A binder for this site on 3-oxoacyl-ACP reductase faces a mixed chemical problem. The surface is mostly loops, where exposed backbone groups that can take hydrogen bonds sit among prolines, hydrophobic side chains and scattered charges. Covering the greasy parts can mean stripping water from the polar ones.

Target sequence: MSTVAVVGAGPGMGLAIARTFGSHGFDVALLSRSQDNLDTHAATLTAEGITAKGFAADVLDTGSLTGALEAAAEHFGGIDVLEYSPGGPDPKFVTPSRLTVADVDLQMRYLLYGAIAATGVVLPAMRQAGTGTLLFTTGAGSVDPTPMLGDINTAGAALRSWVLNLHKELEPEGIQAAHVAIGAWIGDRAPEGTPSASADRISPLYWDLHIERDQAERIFTP

Starting minibinder, 65 residues: DDDDDDDDDDDGAPFTEEEEREFEELAAKLDAEALEALAKMGVAIFDRSAPGILRILRRLLRQKR

Predicted complex (target, then binder):
Amino acid sequence: MSTVAVVGAGPGMGLAIARTFGSHGFDVALLSRSQDNLDTHAATLTAEGITAKGFAADVLDTGSLTGALEAAAEHFGGIDVLEYSPGGPDPKFVTPSRLTVADVDLQMRYLLYGAIAATGVVLPAMRQAGTGTLLFTTGAGSVDPTPMLGDINTAGAALRSWVLNLHKELEPEGIQAAHVAIGAWIGDRAPEGTPSASADRISPLYWDLHIERDQAERIFTP
Amino acid sequence: DDDDDDDDDDDGAPFTEEEEREFEELAAKLDAEALEALAKMGVAIFDRSAPGILRILRRLLRQKR
Repeated sequence: MSTVAVVGAGPGMGLAIARTFGSHGFDVALLSRSQDNLDTHAATLTAEGITAKGFAADVLDTGSLTGALEAAAEHFGGIDVLEYSPGGPDPKFVTPSRLTVADVDLQMRYLLYGAIAATGVVLPAMRQAGTGTLLFTTGAGSVDPTPMLGDINTAGAALRSWVLNLHKELEPEGIQAAHVAIGAWIGDRAPEGTPSASADRISPLYWDLHIERDQAERIFTP
Repeated sequence: DDDDDDDDDDDGAPFTEEEEREFEELAAKLDAEALEALAKMGVAIFDRSAPGILRILRRLLRQKR
């Protein structure tokens, strides 16, 4: 019955989120661009006793994203939790005055427009059920920006604003929506002096937001 | 930026010795501003392969020159 869809399902944060929900009895739909990588991740979860399946999607192709989510919903009989945290295109690492419209547009399509499109697929059934959870992840620059990340921070701030309003809209309907801001290098190999945390330290926040439902945002800093 | 597409879905392969050495060389050049940017990227870094991480570090350092 309960299914989580993880958009941006890589071996680090995405798999940790999937495992967290799977350990609580959720079936797992994994979405990212490479079906081969998804099959590997699904096999990892299956070996741990979690029912999981991959659905290849390109976040920059709205039809691909919505089609993959529709296929996941059909396969599992619905999606009860959507987590949206795609890796995204590389930032330009230029100061704001040097950014082009195209630089910012690319990050907007990836972070904001993909999130809106994904939500459009899952929200109608959540409304009919009177319950559901929508979780959206950015880096911490969406809250406390830094000039070198102007493109991704701008798009992240736009997503954050949209999610905070979504929380206000959906809370009376019994549907949770929340934003997670991560201010850490995730995993090992952090350059010396860089705040870092394992994905397993971060992923419980997603379960807590699903359960505690009255918080619109969590900011993780190690 | 066809390289970005090839590396977006990390398969978890470990760094080669050459990649480890380049990573260490690039990491040694990062100043406080660069370290702050890396920490604030969060999700954008965590699912990248070794070539993807090295590409990001090279781009970051190039912009600071």

Every structure and binding outcome here comes from computation, with no experiment behind it. Each step applies one or more swaps to the baseline, meaning the best binder so far.

## Step 1: L35Q

L35Q, in helix 3, leaves predicted binding about the same. Leucine rests against the target's Gly193. Glutamine keeps that contact, reaches Thr194 and hydrogen bonds to the Glu192 backbone, but perhaps only repays the cost of shedding its water. The baseline keeps leucine.

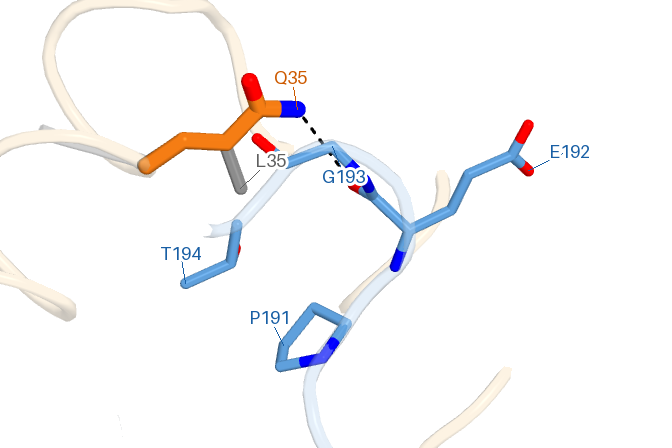
L35Q beside target Glu192, Gly193 and Thr194, with the old side chain gray, the new one orange and target residues blue. Only one of the repeated predictions is pictured each time, with dashes for its possible hydrogen bonds; the text counts only contacts that most of the models share.

## Step 2: D6E

With D6E in helix 1, the modelled interaction is essentially unchanged. Aspartate only grazes target Arg33, and the longer glutamate finds no lasting partner. The swap is dropped.

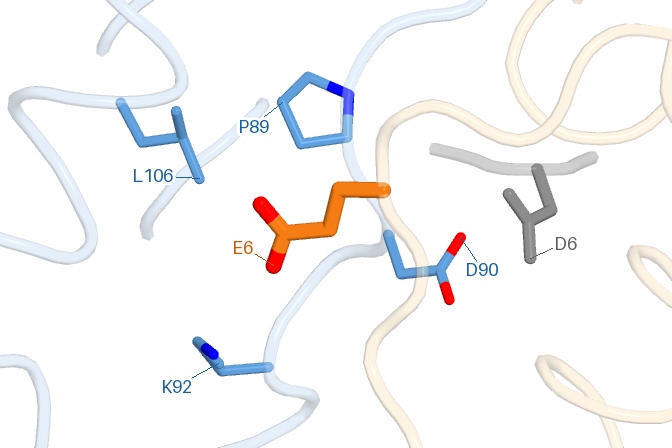
D6E, with the old binder laid onto the new pose and target Pro89, Asp90 and Lys92 drawn.

## Step 3: E33G, K40Y and I56Y

Together, E33G, K40Y and I56Y are predicted to destabilize the complex greatly, so none is kept. In helix 3, the binder's Lys40 forms a salt bridge with target Asp144 and hydrogen bonds to its backbone. Tyrosine loses both, though its main chain bonds to target Ala140 and Gly141.

Glycine at 33 gives up target Met148 and may loosen the helix, while tyrosine at 56, in helix 4, trades target Phe93 for Pro91. The lost charge pair is a plausible culprit, but the three effects cannot be separated.

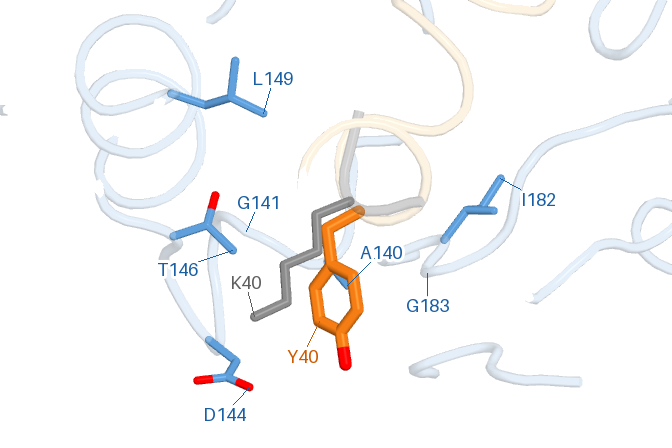
K40Y among target Ala140, Gly141, Asp144 and Thr146.

## Step 4: D9E, F23Y and R48E

Predicted binding holds level under D9E, F23Y and R48E, and the baseline stands. Loop position 9 lets go of target Arg33, Ser34 and Asn37, and loop position 48 loses target Gly88 and its salt bridge with Asp90. Tyrosine at 23, in helix 2, exchanges packing for a hydrogen bond to the target's Arg189 backbone. Either the lost contacts are worth little, or new packing by binder Ile53 on target Trp185 and Arg189 compensates.

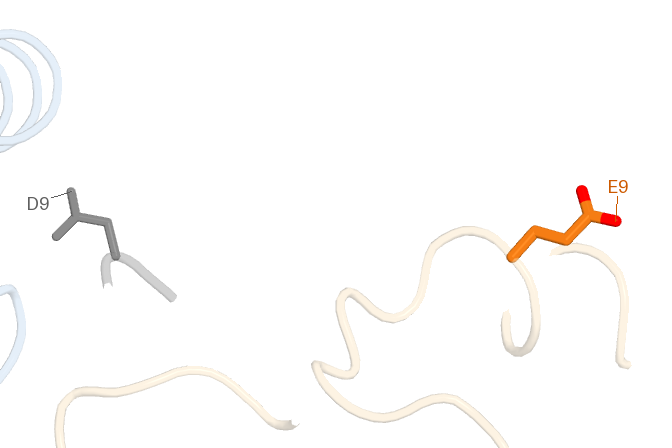
D9E, with the old binder laid onto the new pose and no target residue near enough to draw.

## Step 5: D4A

D4A makes no real difference to the modelled interaction and is set aside. It removes a helix 1 negative charge near target Asp90, a repulsion that water may already screen.

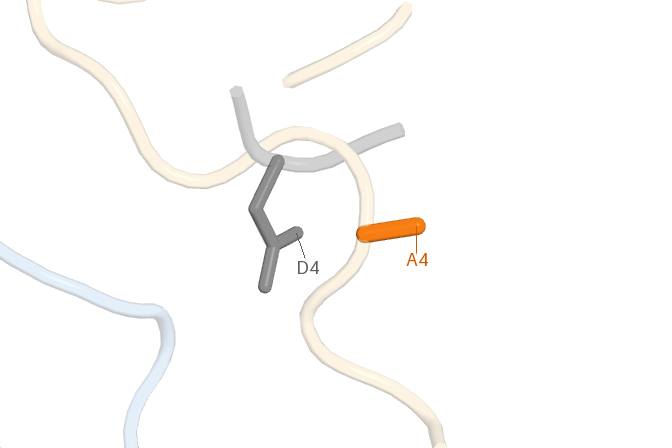
D4A, with the old binder overlaid on the new pose and no target residue in drawing range.

## Step 6: A27S, L35Q and F46D

The combination of A27S, L35Q and F46D is predicted to stabilize the complex, and it becomes the baseline. At loop position 46, aspartate retains phenylalanine's contacts with target Gly12, Met13 and Ile186 and adds a hydrogen bond to the Met13 backbone. A small polar group may suit this glycine-rich stretch better than a bulky ring.

Serine at 27, in helix 2, touches target Pro191 as alanine did, and glutamine at 35 again bonds to the target's Glu192 backbone. This step alone cannot say which swap helps.

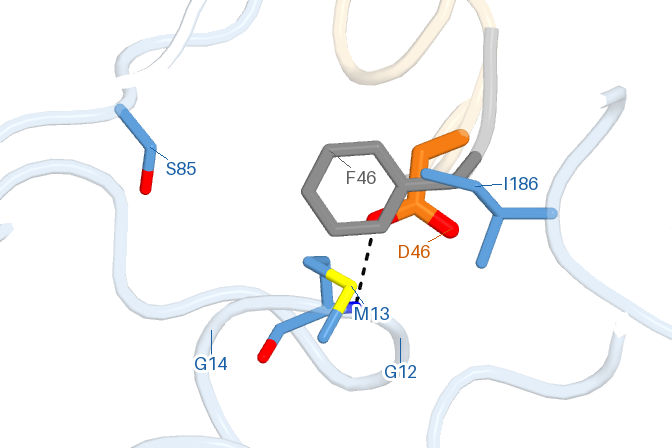
F46D next to target Gly12, Met13 and Ile186.

## Step 7: Q35L

Reverting with Q35L leaves predicted binding much as it is, so glutamine stays. Leucine touches target Gly193 but loses the Glu192 hydrogen bond and the Thr194 contact. As in step 1, those extras appear dispensable, which points to position 27 or 46 for the gain.

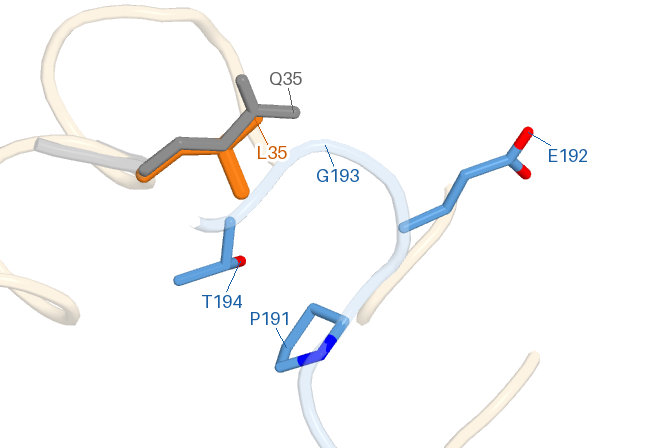
Q35L beside target Glu192, Gly193 and Thr194.

## Step 8: D46A

After D46A, the modelled interaction is about as strong as before, and the baseline keeps aspartate. Of the target contacts at this position, only Ile186 survives, although binder Asp47 picks up a bond to the target's Met13 backbone. The carboxylate at 46 therefore seems optional. If this position drives the step 6 gain, removing phenylalanine may be what counts.

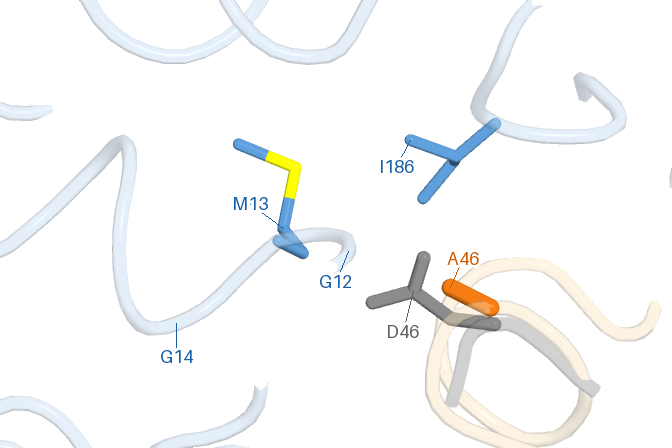
D46A near target Gly12, Met13 and Ile186.

## Step 9: D46K, L60W and Q63Y

Predicted binding is weaker with D46K, L60W and Q63Y, and all are discarded. Lysine exchanges the bond to target Met13 for bonds to the Gly8 and Ser85 backbones. In helix 4, tryptophan at 60 covers target Phe93 and Met148, while tyrosine at 63 only brushes them and loses glutamine's hydrogen bond to target Arg98. Burying a positive charge or crowding helix 4 could each be responsible.

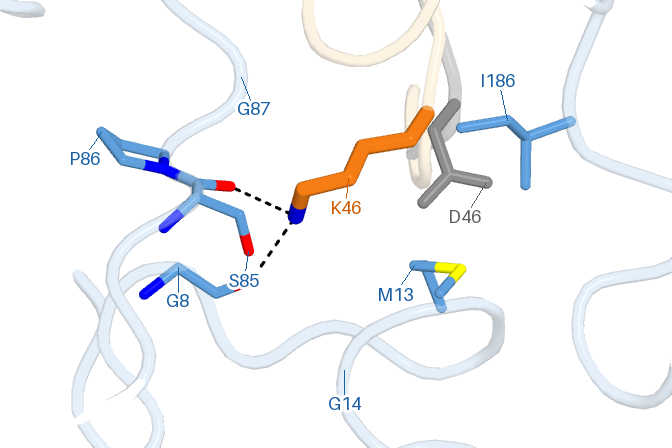
D46K among target Gly8, Met13, Ser85 and Ile186.

## Step 10: V43D

V43D is predicted neither to stabilize nor to destabilize the complex, and is not kept. This loop valine lies against target Met13, Ser85 and Thr137. Aspartate instead meets Thr137 and Thr138 and bonds to the Gly139 backbone, possibly offsetting the lost hydrophobic contact.

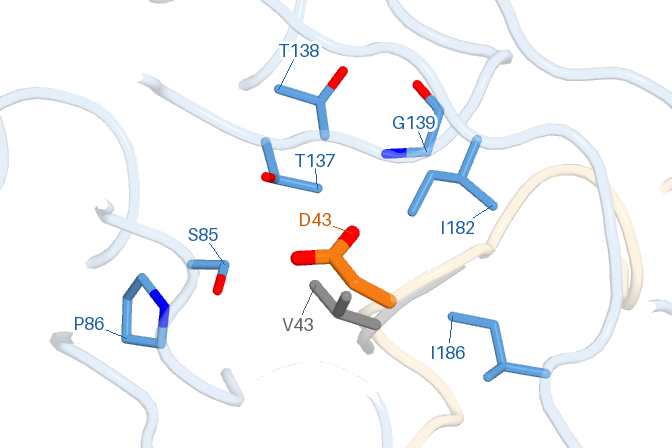
V43D beside target Thr137, Thr138 and Gly139.

## Step 11: F23S, M41F and D47L

The modelled interaction gets much weaker with F23S, M41F and D47L, so the baseline holds. Serine at 23 no longer reaches target Pro191. Leucine at loop position 47 loses target Gly10 and Pro11, and its side chain cannot replace aspartate's hydrogen bond to the Gly12 backbone.

In helix 3, phenylalanine at 41 keeps target Pro91 and Phe93 but moves from Leu149 to Ile152. A rigid ring may fit less well than flexible methionine, though any of these swaps could carry the penalty.

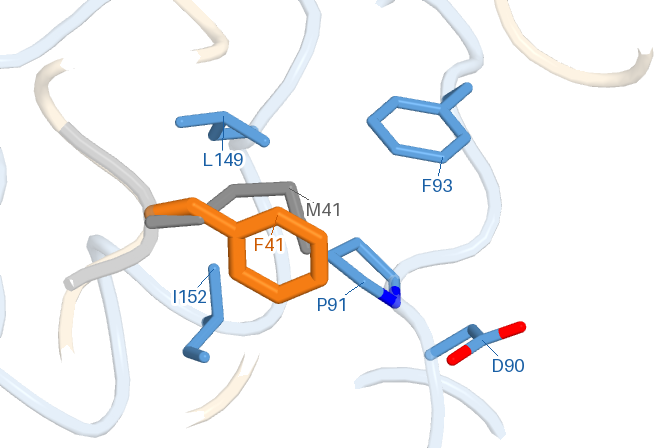
M41F among target Pro91, Phe93, Leu149 and Ile152.

## Step 12: Q35R, D46S and Q63A

Q35R, D46S and Q63A leave predicted binding roughly unchanged and are not adopted. Their positions lose hydrogen bonds to target Glu192, Met13 and Arg98 respectively, while each retains some packing. This agrees with steps 7 and 8, and suggests that the lost Arg98 bond alone does not explain step 9.

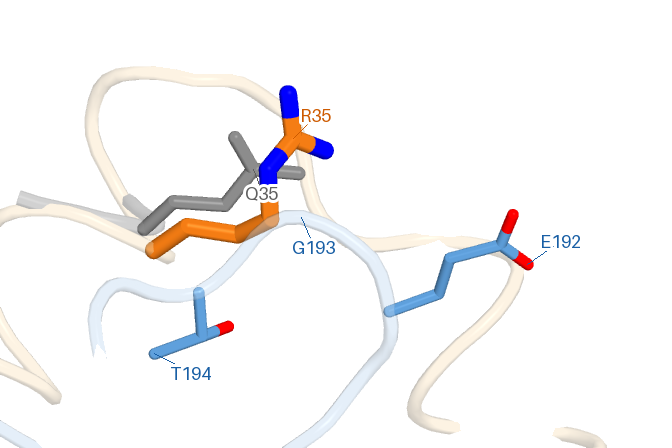
Q35R alongside target Glu192, Gly193 and Thr194.

## Step 13: V43R, R48E and L60R

V43R, R48E and L60R are jointly predicted to destabilize the complex and are dropped. Arginine at 43 leaves valine's partners for target Pro89, Trp185 and Ile186. Glutamate at 48 moves from target Gly88 and Asp90 to Pro11, Asn37 and His41. Position 60 still touches target Phe93, but binder Met41 no longer does. The new charged side chains may disturb the packing more than their hydrogen bonds repay.

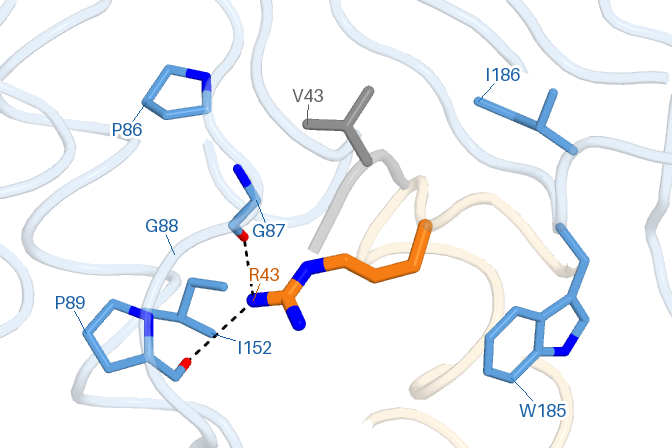
V43R near target Pro89, Trp185 and Ile186.

## Step 14: R48K

With R48K, the modelled interaction gets stronger, giving a new baseline. Arginine's salt bridge with target Asp90 and bond to the Gly88 backbone disappear, and lysine simply rests on target Pro11. That trade does not explain the gain by itself.

The binder's loop may settle differently, since its Asp47 now hydrogen bonds to target Trp185. Elsewhere, the backbone of binder Ala13 bonds to target Arg189, which loses its salt bridge with binder Glu20.

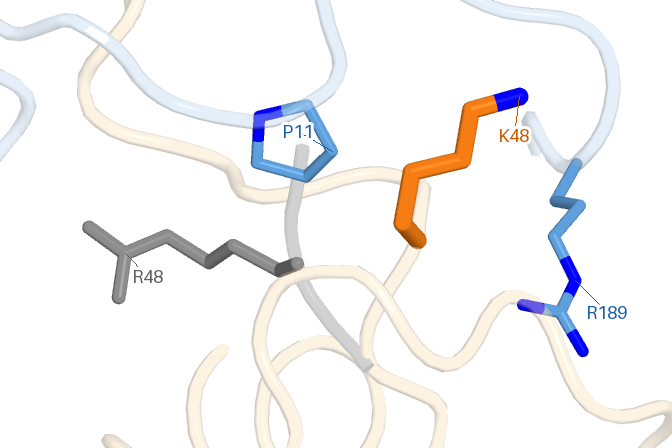
R48K, with the old binder laid onto the new pose and target Pro11 and Arg189 drawn.

## Step 15: K40L

Predicted binding is weaker with K40L, so lysine stays. Leucine touches target Ala140 and Thr146 but can form neither the salt bridge nor the hydrogen bond with Asp144. This single swap supports the suspicion from step 3 that the charged tip matters.

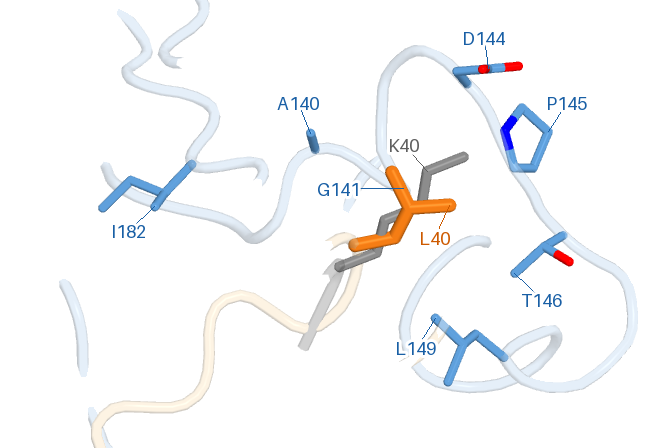
K40L among target Ala140, Asp144 and Thr146.

## The resulting binder and what the target wants

The best design carries A27S, L35Q, F46D and R48K. Its predicted binding is far stronger than the starting design's, and its interface is modelled with confidence.

Final sequence: DDDDDDDDDDDGAPFTEEEEREFEELSAKLDAEAQEALAKMGVAIDDKSAPGILRILRRLLRQKR

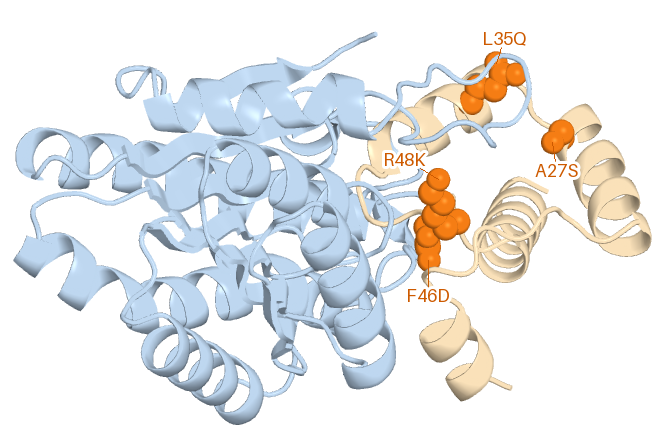
The whole final complex, with the target pale blue, the binder pale orange and side chains that differ from the start as orange spheres.

The predictions favor lysine at binder position 40, paired with target Asp144, and lysine over arginine at 48. Hydrophobic packing surrounds them: binder Met41, Ile56 and Leu60 meet target Phe93, binder Leu38, Ile45 and Ile53 meet target Trp185, and binder Phe23, Leu30 and Leu57 meet target Pro191. Binder Asp47 adds hydrogen bonds along the target loop from Trp185 to Arg189. These supporting residues look worth keeping, although none is tested alone.

Position 46 appears to suit a small side chain such as aspartate, alanine or serine, while positions 4, 6 and 35 tolerate the swaps tried. The predictions argue against an uncharged, hydrophobic residue at 40. With less certainty, because the swaps come in groups, they also discourage bulk at 46, arginine at 43 and 60, and changing Phe23, Met41 and Asp47 together.